Researcher: How does this 93-residue minibinder sit on its target, a metallophosphoesterase from Alphaproteobacteria?

Target: MTTWFTADTHFGHGRIVSLCQRPYADVDEMDADLVAQWNAVVQPDDDVWHLGDFAYKCRGDFKSYARKLRGRIHLIHGNHDSQTVRSWSGWASSQPMAEIAVEGYRLVLLHYGMRVWPKSHHGSIHLYGHSHGSLPGDSQSCDVGVDVWGMRPVQLTQIKQYLETLPVRGSVDHHQPAFQ

Starting binder: SDEEERRDRADEARFRRYLRRLQQLHRQLQRALRGEGARSRRDQERAIEDLIRGIGFNIRQIQGAILQVPERLQEDFRRRLQRVVRAIRRTLQ

Modeller: All structures and outcomes here are model predictions, plausible but unverified by experiment. On the binder's first helix, Asp11 forms a salt bridge with target Arg152, Arg17 pairs with target Glu29 and Asp33, and Arg14 and Tyr18 also make contact. On the second, Asn58 hydrogen-bonds to target Gln21, and Gln68 rests against target Trp149. Each binder mutant is compared with the reference, the best design so far.

Researcher: Glutamine 61, on the second helix, grazes target Asp147. How would you describe the impact of glutamine 61 to arginine on binding?

Modeller: Strongly positive, most likely, and this becomes the reference. Arginine forms a salt bridge with target Asp147, hydrogen-bonds to the backbone of target Cys20 and Gln21, and lies against target Arg22, Pro23 and Met151. Its reach and charge probably let it engage both loops.

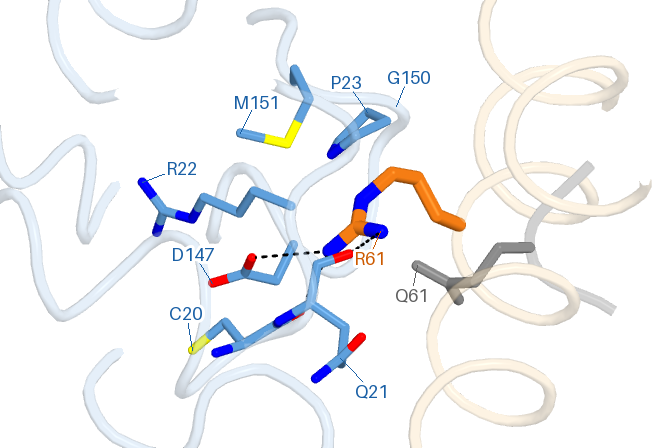
Glutamine 61 (gray) to arginine (orange), with target residues including Cys20, Gln21 and Asp147 in blue. These views use one predicted model apiece and draw its polar contacts as dashes; the description keeps to bonds found in a majority of the models.

Researcher: Alanine 10, on the first helix, brushes target Arg152. True or false: alanine 10 to glycine changes binding very little.

Modeller: False; predicted binding deteriorates sharply. Glycine makes no lasting contact, and binder Arg14 and Tyr18 lose some of theirs. Its flexibility may destabilize the helix.

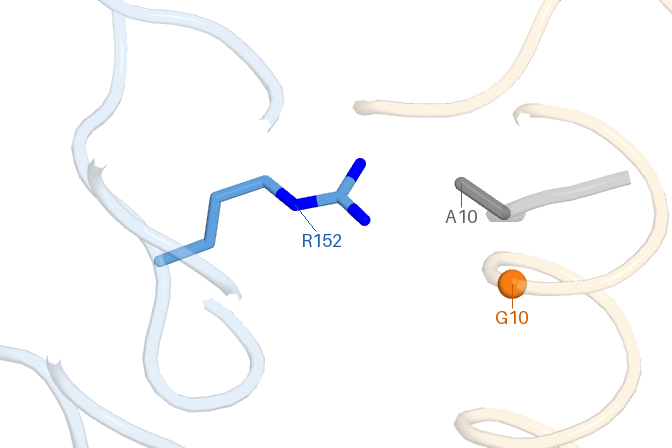
Alanine 10 to glycine, beside target Arg152.

Researcher: Glutamine 68 touches target Trp149 and Gln158 and hydrogen-bonds to the backbone of target Pro153. Does glutamine 68 to phenylalanine give a poorer binder?

Modeller: Yes, a far poorer one is predicted. The binder cannot be placed reliably, so any reason is tentative, but phenylalanine's ring cannot supply that hydrogen bond.

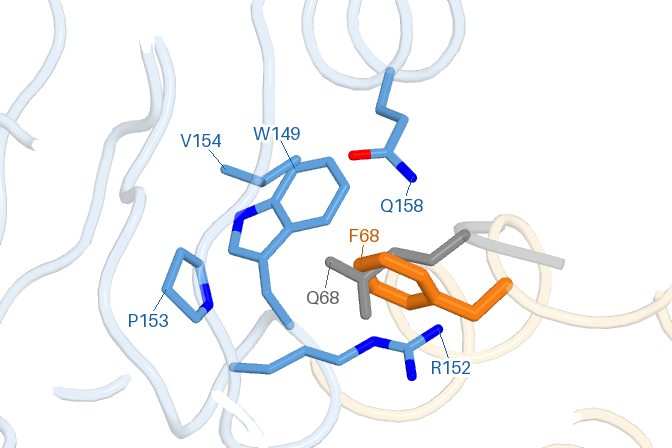
Glutamine 68 to phenylalanine, near target Trp149 and Pro153.

Researcher: Tyrosine 18, on the first helix, touches target Pro23, Gly150 and Met151, hydrogen-bonding to target Asp33 and the Gly150 backbone. In deciding what to keep, should we expect tyrosine 18 to leucine to bind worse?

Modeller: No, it should bind better, and it becomes the reference. Leucine retains only target Pro23. The contacts do not explain the gain, though leucine generally favors helices.

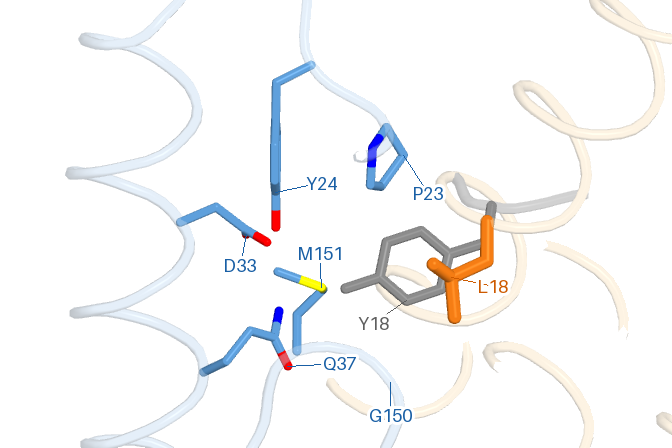
Tyrosine 18 to leucine, near target Pro23, Asp33 and Met151.

Researcher: Alanine 65, on the second helix, lightly contacts target Trp149 and Gly150. Would alanine 65 to histidine make the binder better?

Modeller: Probably not; it looks much worse. No dependable binding arrangement emerges, perhaps because there is little room beside that loop.

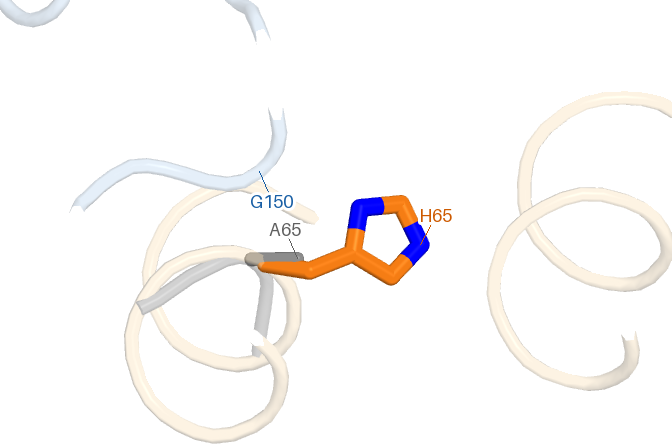
Alanine 65 to histidine, beside target Gly150.

Researcher: Binder arginine 21, on the first helix, hydrogen-bonds to target Gln21 and leans on target Pro23. How does arginine 21 to leucine affect binding?

Modeller: Negatively, most likely. Leucine still meets the proline but loses the hydrogen bond, suggesting that a polar tip matters here.

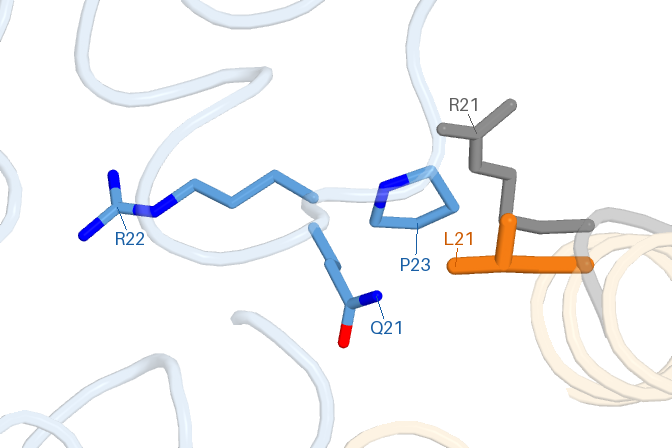
Arginine 21 to leucine, near target Gln21 and Pro23.

Researcher: Arginine 39, in a binder loop, has no persistent target contact. True or false: arginine 39 to serine changes binding very little.

Modeller: True, as modelled, so the reference stays. Serine finds no partner either, presumably being too far from the interface.

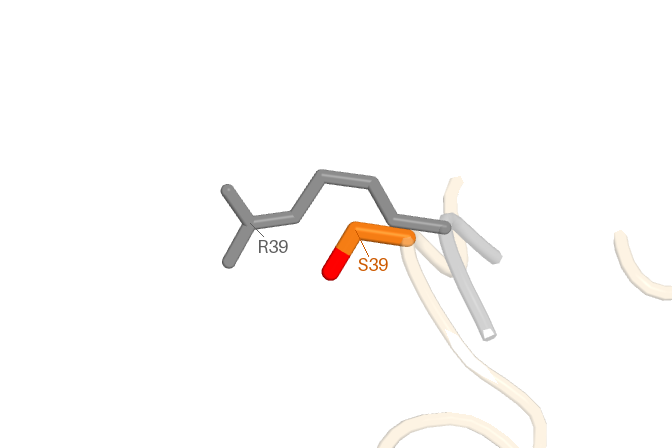
Arginine 39 to serine, with no target residue close enough to draw.

Researcher: Back to alanine 65, which skims target Trp149 and Gly150. Is the alanine 65 to serine mutant a poorer binder?

Modeller: Yes, much poorer in the prediction. Serine makes the same faint contacts, so they offer no explanation. Taken with histidine, this suggests the position needs something both small and nonpolar, or alanine's preference for helices.

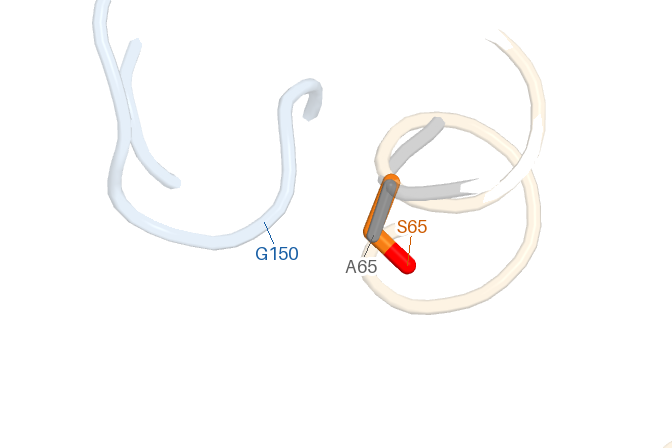
Alanine 65 to serine, beside target Gly150.

Researcher: Arginine 61 links target Asp147 with the backbone of target Cys20 and Gln21. Should the arginine 61 to methionine mutant bind worse?

Modeller: Yes, it is expected to be worse than the reference. Methionine nestles against target Pro23, Asp147, Gly150 and Met151, but that packing apparently cannot replace the salt bridge and hydrogen bonds.

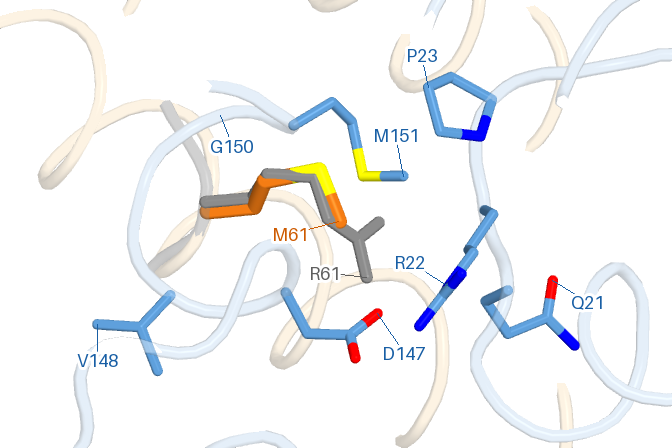
Arginine 61 to methionine, near target Pro23, Asp147 and Met151.

Researcher: Leucine 25, on the first helix, only just reaches target Gln21. Would leucine 25 to valine make the binder better?

Modeller: Probably not; it looks unchanged, and leucine stays. Valine makes the same marginal contact, so neither side chain seems to contribute much.

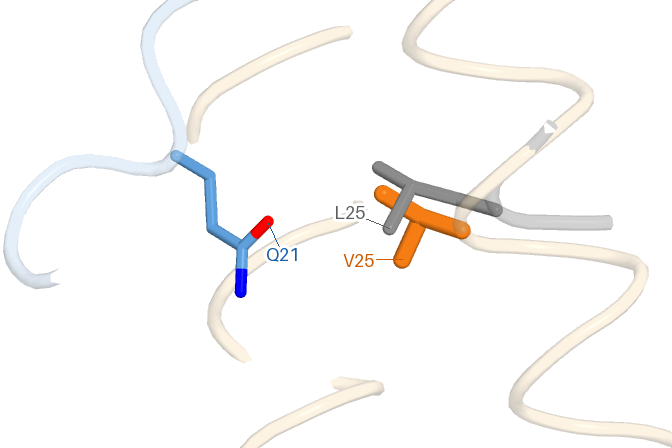
Leucine 25 to valine, beside target Gln21.

Researcher: Glutamine 68 still meets target Trp149, Gln158 and the Pro153 backbone. What is the impact of glutamine 68 to isoleucine?

Modeller: Very negative, most likely. The binder's placement becomes uncertain. Like phenylalanine, isoleucine lacks the amide that may anchor this end of the helix.

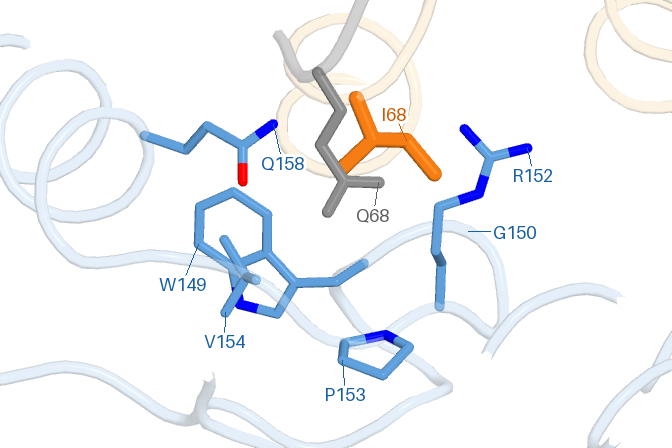
Glutamine 68 to isoleucine, near target Trp149, Pro153 and Gln158.

Researcher: Binder arginine 21 bonds to target Gln21 and touches target Pro23. True or false: arginine 21 to lysine changes binding very little.

Modeller: False; predicted binding improves, making this the reference. Lysine preserves both interactions and also lies against target Gln21. It can donate the hydrogen bond that leucine cannot, and its slimmer tip may fit better than arginine's.

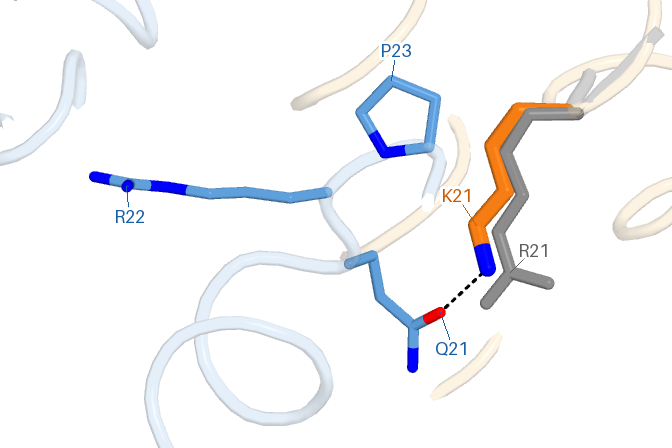
Arginine 21 to lysine, near target Gln21 and Pro23.

Researcher: Arginine 61 holds target Asp147 and the backbone of target Cys20 and Gln21. Does arginine 61 to histidine give a poorer binder?

Modeller: Yes, far poorer by computation. Histidine touches only target Asp147, hydrogen-bonding to its backbone, and binder Arg17 loses its salt bridge to target Asp33. Shorter and mostly neutral, histidine probably cannot span the two loops.

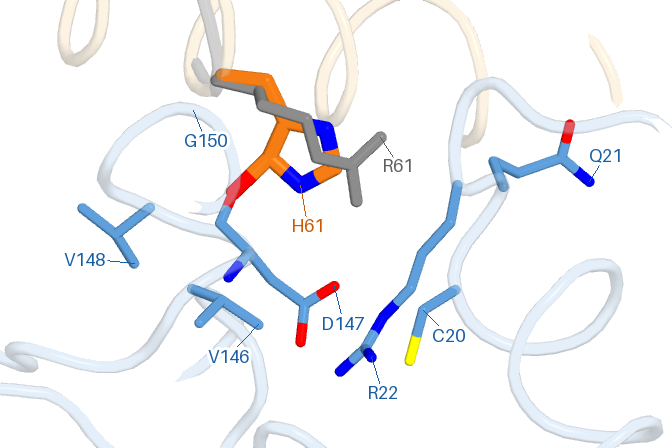
Arginine 61 to histidine, near target Cys20, Gln21 and Asp147.

Researcher: Besides making those bonds, arginine 61 rests against target Arg22 and Met151. Should the arginine 61 to tyrosine mutant bind worse?

Modeller: Yes, it is predicted to be far worse than the reference. Tyrosine contacts target Pro23, Gly150 and Met151 and hydrogen-bonds to target Asp33. The binder shifts, and its Asp11 loses the salt bridge to target Arg152. A rigid, neutral ring seems unable to reproduce arginine's network.

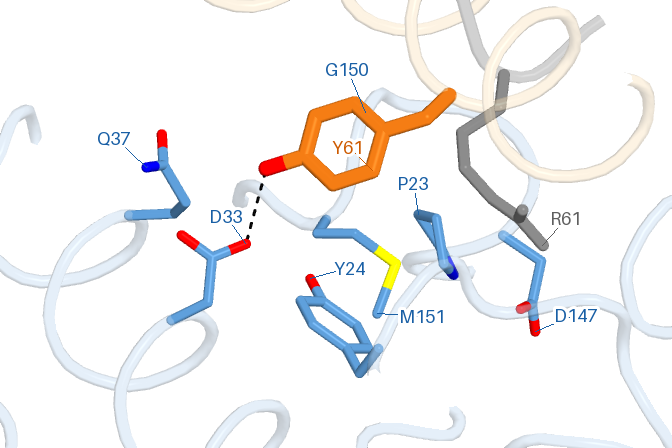
Arginine 61 to tyrosine, near target Pro23, Asp33 and Met151.

Researcher: Arginine 7, on the first helix, grazes target Gln43. Would arginine 7 to lysine make the binder better?

Modeller: Probably not; it looks unchanged, so arginine stays. Lysine has no stable contact, suggesting that the original one matters little.

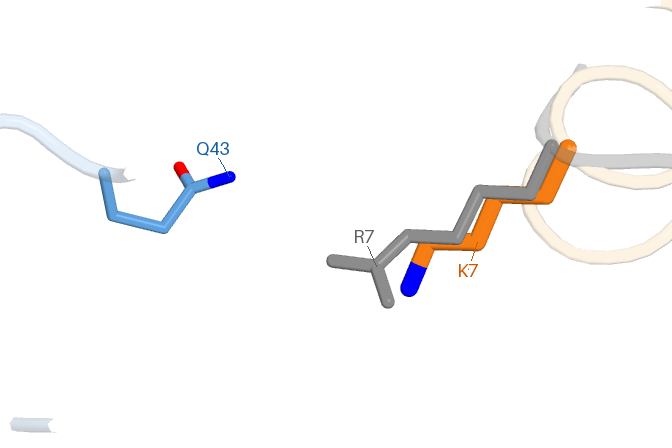
Arginine 7 to lysine, beside target Gln43.

Researcher: Glutamate 49, on the second helix, has no regular target partner. How would you describe the impact of glutamate 49 to arginine?

Modeller: Negligible, most likely, and the mutation is not kept. Arginine also stays clear of the target, which probably explains why reversing the charge is tolerated.

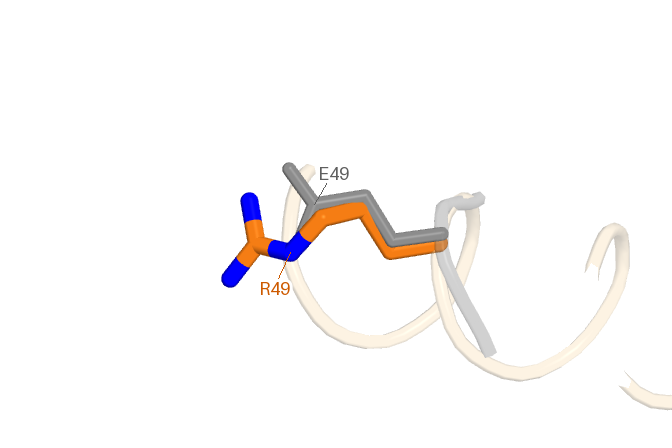
Glutamate 49 to arginine, with no target residue close enough to draw.

Researcher: Glutamine 68 now touches target Trp149 and bonds to the backbone of target Pro153. True or false: glutamine 68 to valine changes binding very little.

Modeller: False; modelled binding deteriorates greatly. The binder moves, with valine against target Trp149, Arg152 and Val154 and its backbone bonded to that arginine. All three nonpolar replacements fare badly, pointing to a need for glutamine's hydrogen bond.

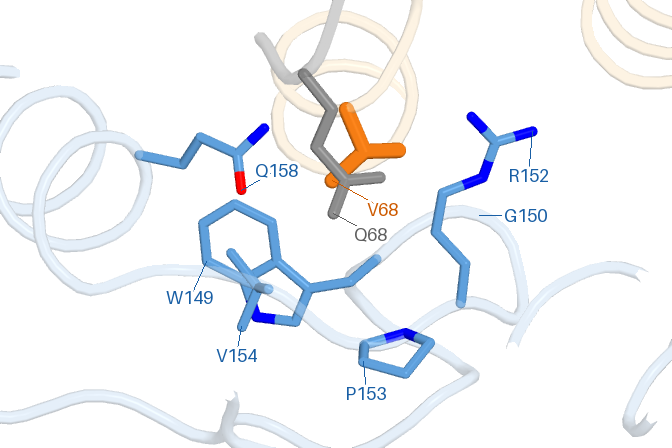
Glutamine 68 to valine, near target Trp149, Arg152 and Val154.

Researcher: Arginine 14, on the first helix, touches target Gln37 and the similarly charged Arg152, and hydrogen-bonds to the backbone of target Trp149 and Gly150. Is the arginine 14 to methionine mutant a poorer binder?

Modeller: Yes, a much poorer one is predicted. Methionine keeps the packing but loses the hydrogen bonds, and binder Arg17 and Gln68 lose theirs to target Pro23 and Pro153, respectively. Those bonds apparently outweigh any relief from charge repulsion.

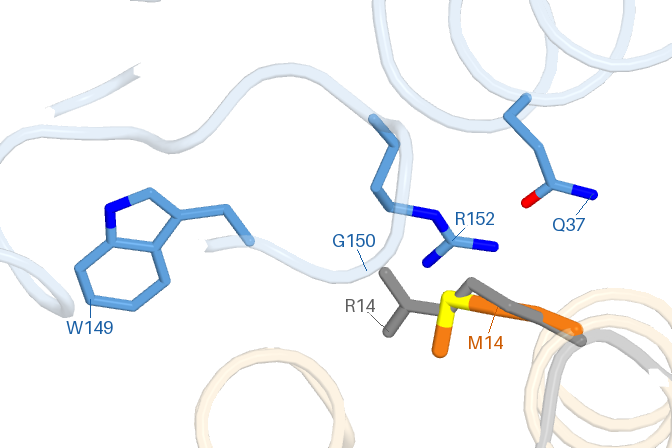
Arginine 14 to methionine, near target Trp149, Gly150 and Arg152.

Researcher: Which design is best overall?

Modeller: The one combining glutamine 61 to arginine, tyrosine 18 to leucine and arginine 21 to lysine. It is predicted to bind far better than the start, with a confidently modelled interface.

Final binder: SDEEERRDRADEARFRRLLRKLQQLHRQLQRALRGEGARSRRDQERAIEDLIRGIGFNIRRIQGAILQVPERLQEDFRRRLQRVVRAIRRTLQ

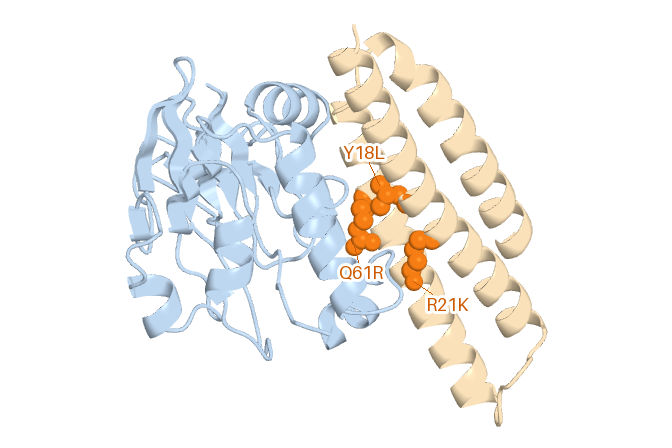
The final complex, with the target pale blue, the binder pale orange and side chains that differ from the start as orange spheres.

Researcher: What does this target want from a binder?

Modeller: The predictions favor polar side chains that hydrogen-bond to the backbone of its loops: binder Arg14, Gln68 and Arg61, the last also pairing with target Asp147. Around target Gln21 and Pro23, they prefer lysine at binder position 21 and leucine over tyrosine at 18. Salt bridges from binder Asp11 and Arg17 and nonpolar contacts from binder Phe57 and Leu67 add to the interface, though no mutant tests them.

They disfavor nonpolar replacements at binder positions 14, 21, 61 and 68, rings at 61, glycine for Ala10, and serine or histidine for Ala65, even though both alanines hardly touch the target. Binder positions 7, 25, 39 and 49 appear indifferent to the mutations tried.